Changing a nanobody against FliT

The target is the flagellar protein FliT from Microvirga.

Target sequence: MTETTFENAVDEMLGRLDPIMLVIQQGGGEAALYSLQQQLIELMGLIERNPGIEAATGDLYAAAEALVIDRAASLQPMARKLRLLVEAHQRFRNQLSAARPLKPGHKGVWLHGNLRFAA

Starting nanobody, numbered sequentially rather than by an antibody scheme: QVQLQESGGGLVQAGDSLRLSCTTSGSISSSDVLGWFRQAPGEEREFGASIYGKDQTYYADSVKGRFTISRDNAKNTVYLQMNSLKAEDTAVYYCAAFVKKSRWSPLYDAYWGQGTQVTVSS

A model of the two together, with the target as the first chain:
């Protein structure tokens, strides 16, 4: 994968992620959370292992999960959890700027916690 | 600047179906999200459904399986097919467009229609 092709693939993936993040902030339920998980797994499969990206990805998903669960249970404060999600999203995008393409034949990034998968 | 106009609301019986339409004007791109929200009396506006691109659709749990969002780009129109309507679906339904501030930004500006009343009697 060329440098330009990799950058375009990451940008395309972020483009698919953005509307999911919007929906989660707006009131989307577990289906939107599932979509987020699937997009994060797909994205992590394109990039070389990076502990900073792995941590930021886990934090993003955890913030989204907490918001969706608390909203479904009518638990508050929602404003704080929305702020935390926005901050986690920003950190994720900042960390992703250092992403490098996964080399042919190598395994993808392995996420800890709720986003685990095997090579 | 985006303008949105809803139509198709009305009074129906529980169990009935109804199709809402929303025509859009102004610049809507493939990066933008279109959606339907609703507001019952005395409550805050809540998410119903959204569509991004050709077929990326999302629903609130309360309407999943009963409502279907779709779009016709040739007609600049977004639809909400509402089946198996219940009294709790009674609300003003708003069409919305979420326009990215720039192609590379995760931030959106929101544009809203005027709303259309849907009333479901038991």
């Amino acid at each position: 994968m060329t440098e330009t092709t990799f950058e375009n693939a990451v940008d395309e993936m972020l483009g698919r992620l953005d509307p999911i993040m919007l929906v989660i902030q707006q009131g989307g339920g577990e289906a939107a959370l599932y979509s987020l998980q699937q997009q994060l797994i797909e994205l992590m499969g394109l990039i070389e292992r990076n502990p900073g990206i792995e941590a930021a990805t886990g934090d993003l998903y955890a913030a989204a999960e907490a918001l969706v669960i608390d909203r479904a249970a009518s638990l508050q404060p929602m404003a704080r959890k929305l702020r935390l999600l926005v901050e986690a999203h920003q950190r994720f995008r900042n960390q992703l700027s250092a992403a490098r393409p996964l080399k042919p034949g190598h395994k993808g990034v392995w996420l800890h916690g709720n986003l685990r998968f095997a090579a | 600047q985006v303008q949105l106009q809803e139509s198709g609301g009305g009074l129906v019986q529980a169990g009935d179906s109804l199709r809402l339409s929303c025509t859009t004007s102004g610049s809507i791109s493939s990066s933008d999200v279109l959606g339907w929200f609703r507001q019952a009396p005395g409550e805050e506006r809540e998410f119903g459904a959204s569509i991004y691109g050709k077929d990326q659709t999302y629903y609130a749990d309360s309407v999943k399986g009963r409502f279907t969002i779709s779009r016709d780009n040739a007609k600049n129109t977004v639809y909400l097919q509402m089946n198996s309507l219940k009294a709790e679906d009674t609300a003003v339904y708003y069409c919305a467009a979420f326009v990215k501030k720039s192609r590379w930004s995760p931030l959106y500006d929101a544009y809203w229609g005027q709303g259309t009343q849907v009333t479901v009697s038991s």

All structures and outcomes here are computed rather than measured, so real binding may differ.

What happens with Lys100→Arg in the nanobody's CDR3?

Prediction: The mutant scores far below the starting design, which remains the parent, the design on which the next change is made. Lys100 forms a salt bridge with target Asp18, whereas the arginine mutant cannot be placed reliably on FliT. Both side chains are positive, which suggests that size or shape matters here as well as charge.

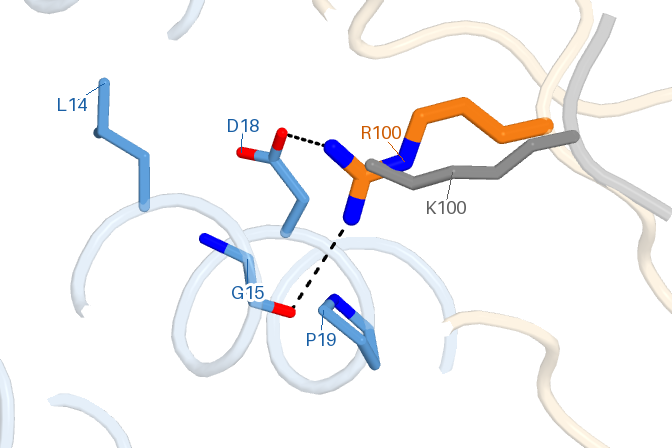
Lys100→Arg, with the old side chain in gray, the new one in orange, and target Leu14, Gly15, Asp18 and Pro19 in blue. In every panel, a dashed line is a polar contact in that particular model; some don't hold up in repeat predictions, and the text doesn't count them.

How does Tyr58→Ser in CDR2 fare?

Prediction: This change is computed to be strongly unfavorable. Tyr58 lies against target Ile20, Val23, Ala32 and Ser35, and with serine no dependable complex emerges. Serine keeps a hydroxyl but is probably too small to cover this mostly nonpolar patch.

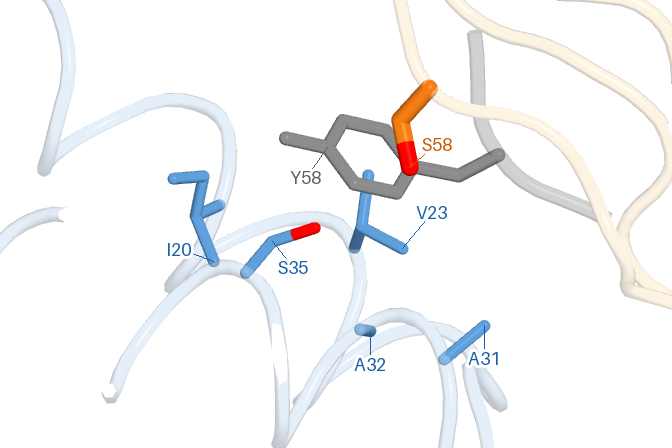
Tyr58→Ser beside target Ile20, Val23, Ala31, Ala32 and Ser35.

What does Tyr108→Lys do in CDR3?

Prediction: It is predicted to impair binding severely. Tyr108 rests against target Leu22, while the mutant's position on FliT is uncertain. A flexible, charged side chain is likely a poor substitute for a ring next to a leucine.

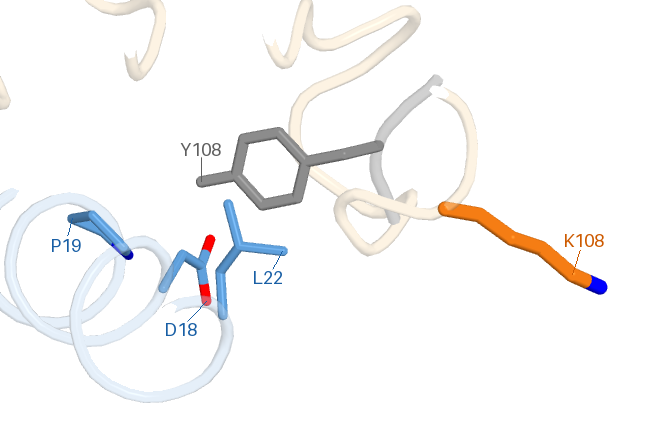
Tyr108→Lys overlaid on the parent's pose, with target Asp18, Pro19 and Leu22.

What is the effect of Phe98→Leu in CDR3?

Prediction: The mutant scores far below the parent. Phe98 touches target Leu22 and Gln26, and the leucine version has no well-defined binding arrangement. Leucine is also hydrophobic, so the ring's flat face or longer reach may be what counts.

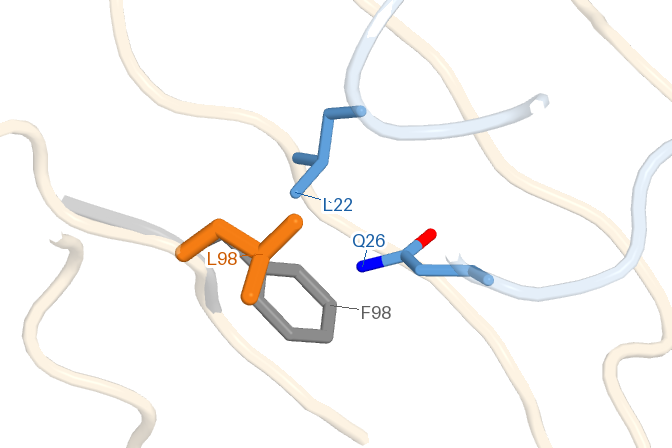
Phe98→Leu overlaid on the parent's pose, with target Leu22 and Gln26.

And Phe98→Ile at the same position?

Prediction: Isoleucine is also computed to be highly unfavorable. Whether it keeps the ring's contacts with target Leu22 and Gln26 cannot be said, because the complex is too uncertain. Moving the aliphatic branch nearer the backbone apparently does not make up for the ring.

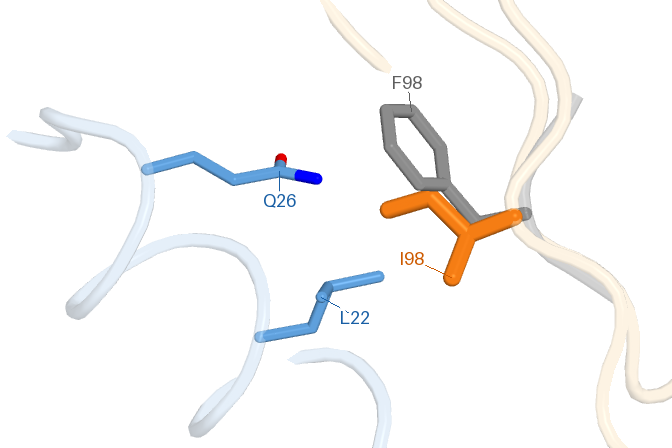
Phe98→Ile superimposed on the parent's pose, near target Leu22 and Gln26.

How does the design respond to Tyr52→Gln in CDR2?

Prediction: Binding is predicted to be greatly impaired. Tyr52 sits against target Pro19, and the glutamine mutant finds no convincing placement. Proline offers a nonpolar ring, which a polar amide probably covers less well than tyrosine does.

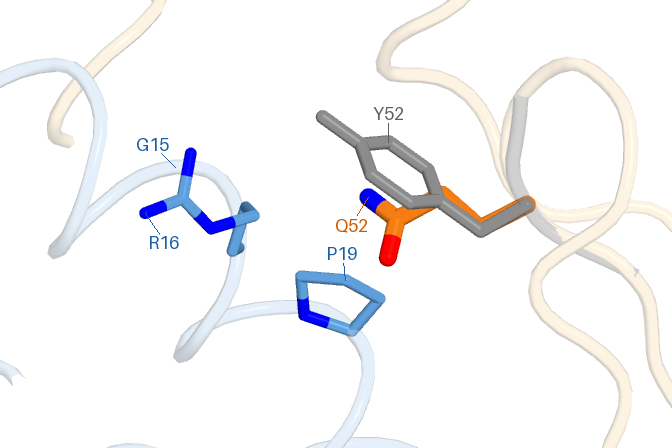
Tyr52→Gln laid onto the parent's pose, with target Gly15, Arg16 and Pro19.

What follows from Pro106→Leu in CDR3?

Prediction: This mutant scores below the parent. Pro106 touches target Arg93; leucine keeps that contact and also reaches His89 and Gln90, while nanobody Arg103 gains a salt bridge to target Asp11. The added contacts do not explain the result. One possibility is that proline's restricted backbone helps hold the loop in shape.

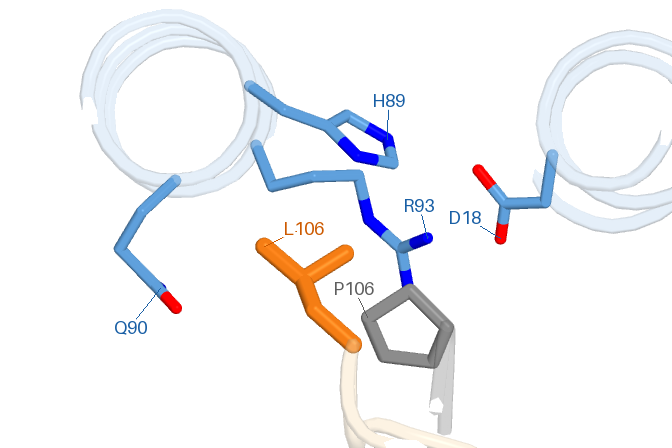
Pro106→Leu among target Asp18, His89, Gln90 and Arg93.

How does Tyr108→Met in CDR3 compare with the parent?

Prediction: It scores far below. Tyrosine contacts target Leu22, but with methionine the nanobody has no trustworthy position. Since an uncharged, hydrophobic replacement also fares badly, lysine's charge was probably not the whole problem at this site.

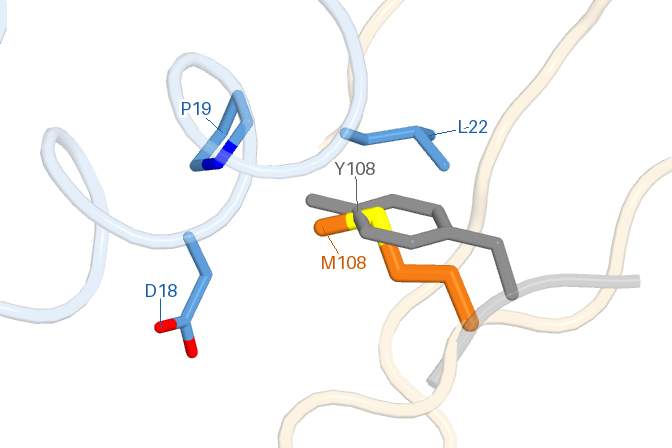
Tyr108→Met near target Asp18, Pro19 and Leu22.

What does Trp104→Tyr do in CDR3?

Prediction: The change is predicted to improve binding, and this mutant becomes the parent. Tyrosine keeps tryptophan's contact with target Asp11, and the residue adds a backbone hydrogen bond to target Arg93. Nanobody Tyr108 also comes into contact with target Asp18. The smaller ring may let the loop settle more closely against FliT.

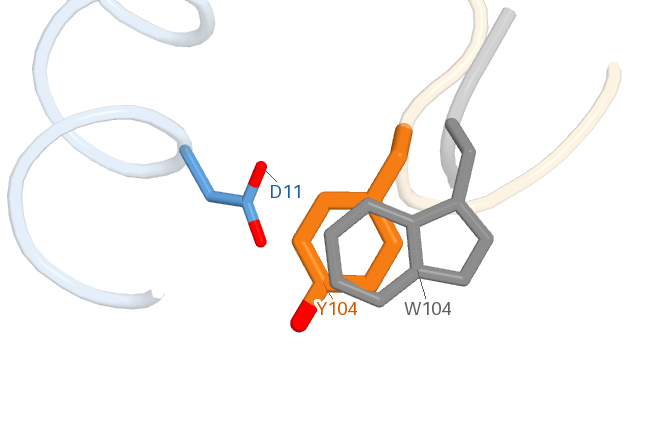
Trp104→Tyr next to target Asp11.

With Tyr104 in place, what is the effect of Tyr58→Ser in CDR2?

Prediction: It is computed to be unfavorable. In this parent, Tyr58 touches target Val23, Ala31, Ala32 and Ser35 and hydrogen bonds to Ser35. Serine retains only the Val23 contact, and nanobody Tyr108 loses touch with target Asp18. The short side chain appears to leave most of the patch uncovered.

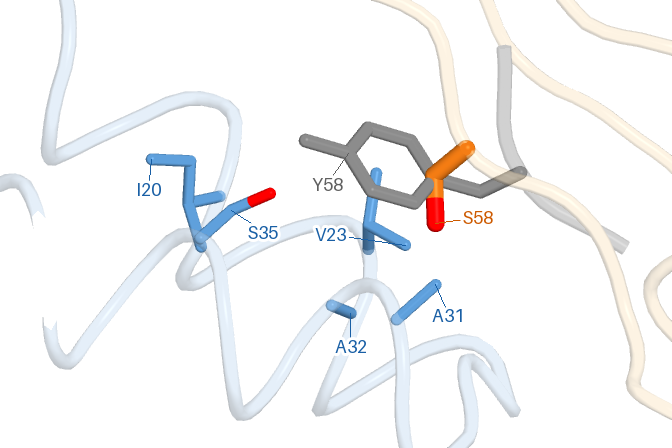
Tyr58→Ser with target Ile20, Val23, Ala31, Ala32 and Ser35.

What happens with Lys100→Tyr in CDR3?

Prediction: The mutant scores far below the parent. Lysine pairs with target Asp18, and the tyrosine mutant cannot be positioned with any assurance. A neutral ring cannot form that salt bridge. Taken with the arginine result, this suggests a need for a positive charge on a slender side chain.

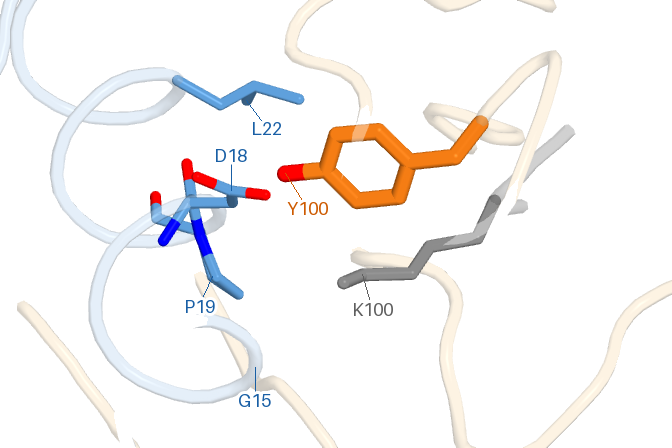
Lys100→Tyr beside target Gly15, Asp18, Pro19 and Leu22.

How does Phe98→Trp in CDR3 fare?

Prediction: Tryptophan is predicted to impair binding sharply. It touches target Leu22 and Gln26 just as phenylalanine does, but nanobody Tyr108 loses its contact with target Asp18. That difference hardly explains so large a drop. The bulkier ring may disturb a site that suits phenylalanine's shape.

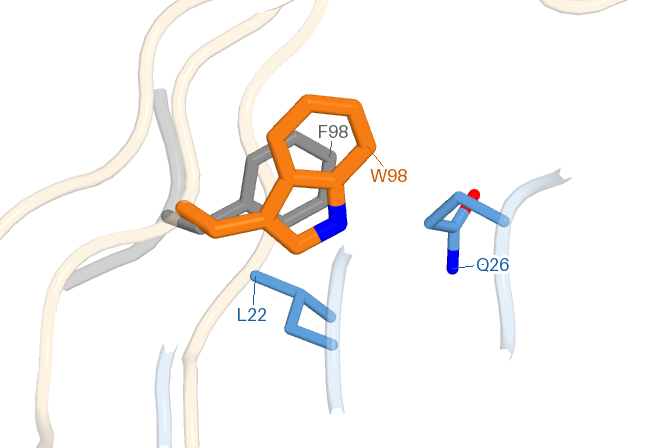
Phe98→Trp with target Leu22 and Gln26.

What comes of Tyr108→Leu in CDR3?

Prediction: This change is computed to be very unfavorable. The parent's Tyr108 lies against target Asp18 and Leu22, while the mutant's contacts are unresolved because its placement is unreliable. Lysine, methionine and leucine all fall well short, pointing to a role for tyrosine's ring, its hydroxyl or both.

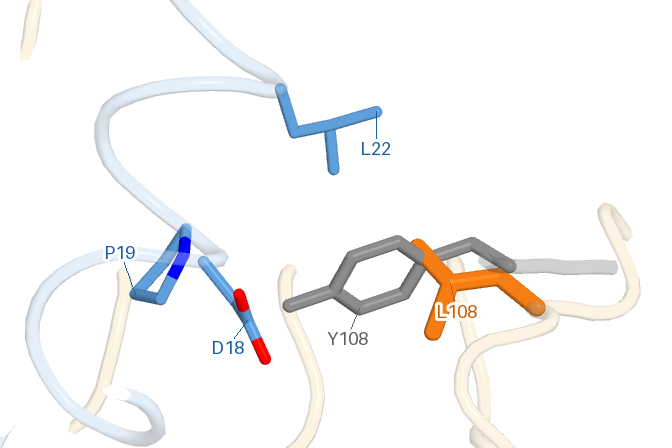
Tyr108→Leu overlaid on the parent's pose, with target Asp18, Pro19 and Leu22.

How does the design respond to Tyr52→Leu in CDR2?

Prediction: The mutant scores above the parent and replaces it, carrying Leu52 along with Tyr104. Where tyrosine touches only target Pro19, leucine also reaches Ile20. Elsewhere, the parent's contacts from nanobody Pro106 to target His89 and from nanobody Tyr108 to target Asp18 are lost. A closer hydrophobic fit at position 52 plausibly outweighs those losses.

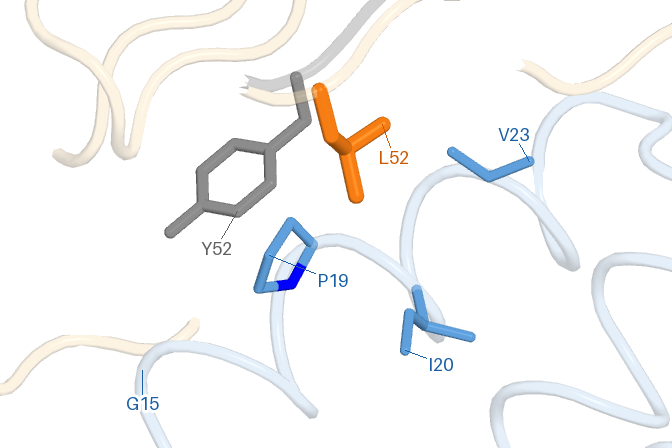
Tyr52→Leu near target Gly15, Pro19, Ile20 and Val23.

What does Pro106→Leu in CDR3 do in this parent?

Prediction: It is predicted to impair binding greatly. Leucine again extends the contact from target Arg93 to His89 and Gln90, and again the contacts do not account for the outcome. A drop in two different parents supports the idea that proline matters for loop shape.

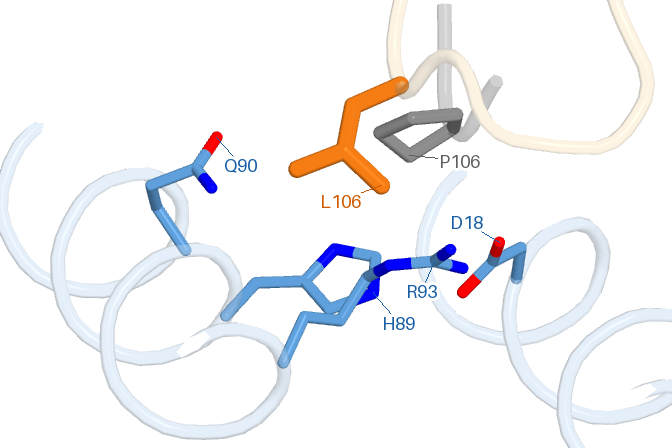
Pro106→Leu beside target Asp18, His89, Gln90 and Arg93.

What is the effect of Tyr58→Val in CDR2?

Prediction: The valine mutant scores far below the parent. It keeps contact with target Val23 and Ala32 and adds Gly28, but loses Ala31 and Ser35, including the hydrogen bond. Valine is nonpolar, yet like serine it seems too short to span the surface that a ring covers.

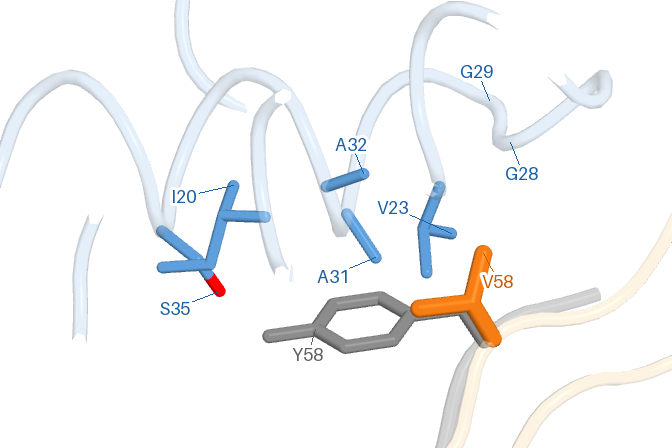
Tyr58→Val among target Val23, Gly28, Ala31, Ala32 and Ser35.

What happens when Leu52→Trp in CDR2 is combined with Pro106→Lys in CDR3?

Prediction: The pair is computed to be strongly unfavorable. In the parent, Leu52 touches target Pro19 and Ile20, and nanobody Pro106 touches target Arg93; the mutant yields no credible arrangement. Tryptophan may be too bulky, and lysine could loosen the loop or be repelled by Arg93, but neither change can be blamed alone.

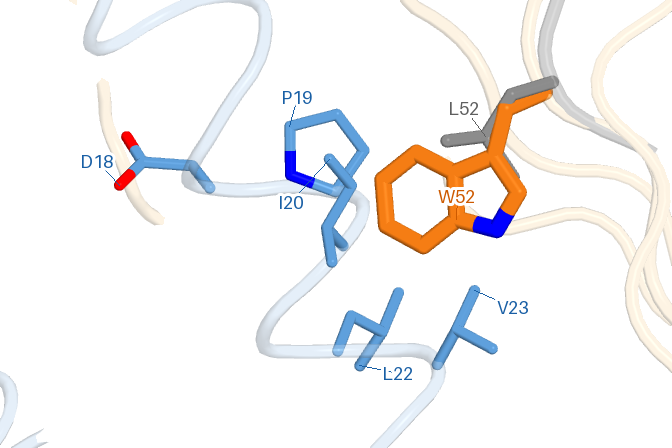
Leu52→Trp laid onto the parent's pose, with target Asp18, Pro19, Ile20, Leu22 and Val23.

What happens when Leu52→Ile is combined with Tyr58→Phe, both in CDR2?

Prediction: Together they are predicted to improve binding, and both are kept. Ile52 retains target Pro19 and Ile20 and adds Val23. Phe58 touches target Val23, Ala31, Ala32 and Ser35 as tyrosine does, without the hydrogen bond to Ser35. In CDR1, nanobody Ser31 gains a hydrogen bond to the backbone of target Gly15. The pair may fit this nonpolar surface more snugly, although the contribution of each change is unknown.

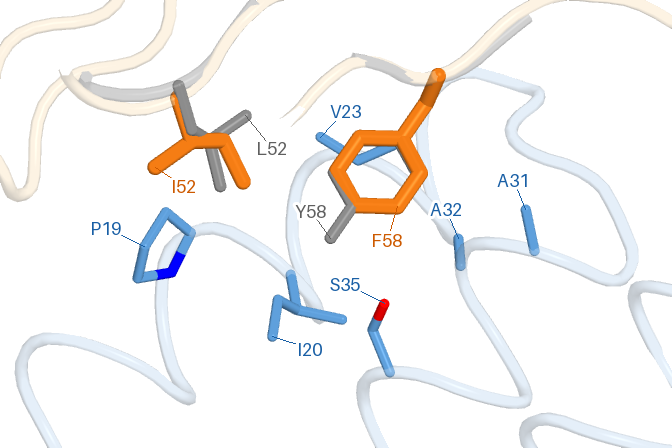
Leu52→Ile and Tyr58→Phe with target Pro19, Ile20, Val23, Ala31, Ala32 and Ser35.

The best design overall carries Tyr52→Ile, Tyr58→Phe and Trp104→Tyr. It scores far above the starting nanobody, and its interface is predicted with confidence.

Final sequence: QVQLQESGGGLVQAGDSLRLSCTTSGSISSSDVLGWFRQAPGEEREFGASIIGKDQTFYADSVKGRFTISRDNAKNTVYLQMNSLKAEDTAVYYCAAFVKKSRYSPLYDAYWGQGTQVTVSS

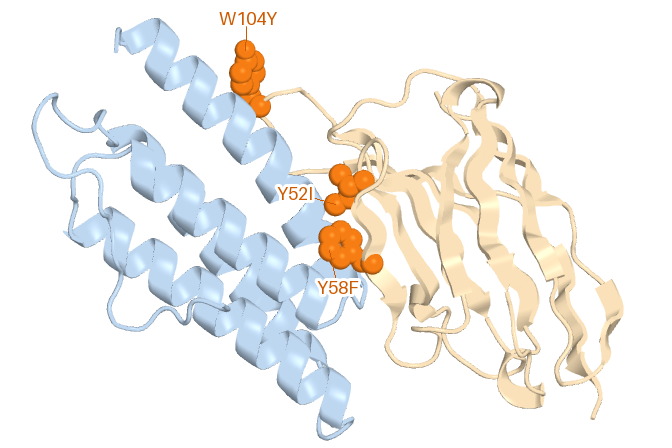
The whole final complex, with FliT in pale blue, the nanobody in pale orange, and the side chains that differ from the start as orange spheres.

The predictions favor a binder that covers FliT's largely nonpolar helical surface at Pro19, Ile20, Leu22, Val23, Ala31 and Ala32 with side chains of closely matched shape. In CDR2, they favor a branched hydrophobic residue at 52 and an aromatic ring at 58, whose hydroxyl appears dispensable, at least alongside Ile52. In CDR3, they favor Phe98 against target Leu22 and Gln26, and Tyr108 against target Asp18 and Leu22. Nanobody Val33 also touches target Pro19 and Leu22, and framework Phe37 and Phe47 meet the target around Gln26, though these positions are untested.

On the charged part of the site, the predictions favor Lys100 for its salt bridge to target Asp18, tyrosine over tryptophan at 104 beside target Asp11, and Pro106 beside target Arg93. They argue against glutamine at 52, short side chains at 58, aliphatic or larger residues at 98, arginine or tyrosine at 100, leucine at 106, and the nonaromatic replacements tried at 108. Neither keeping a residue's chemical class nor adding contacts is enough by itself to improve predicted binding to this target.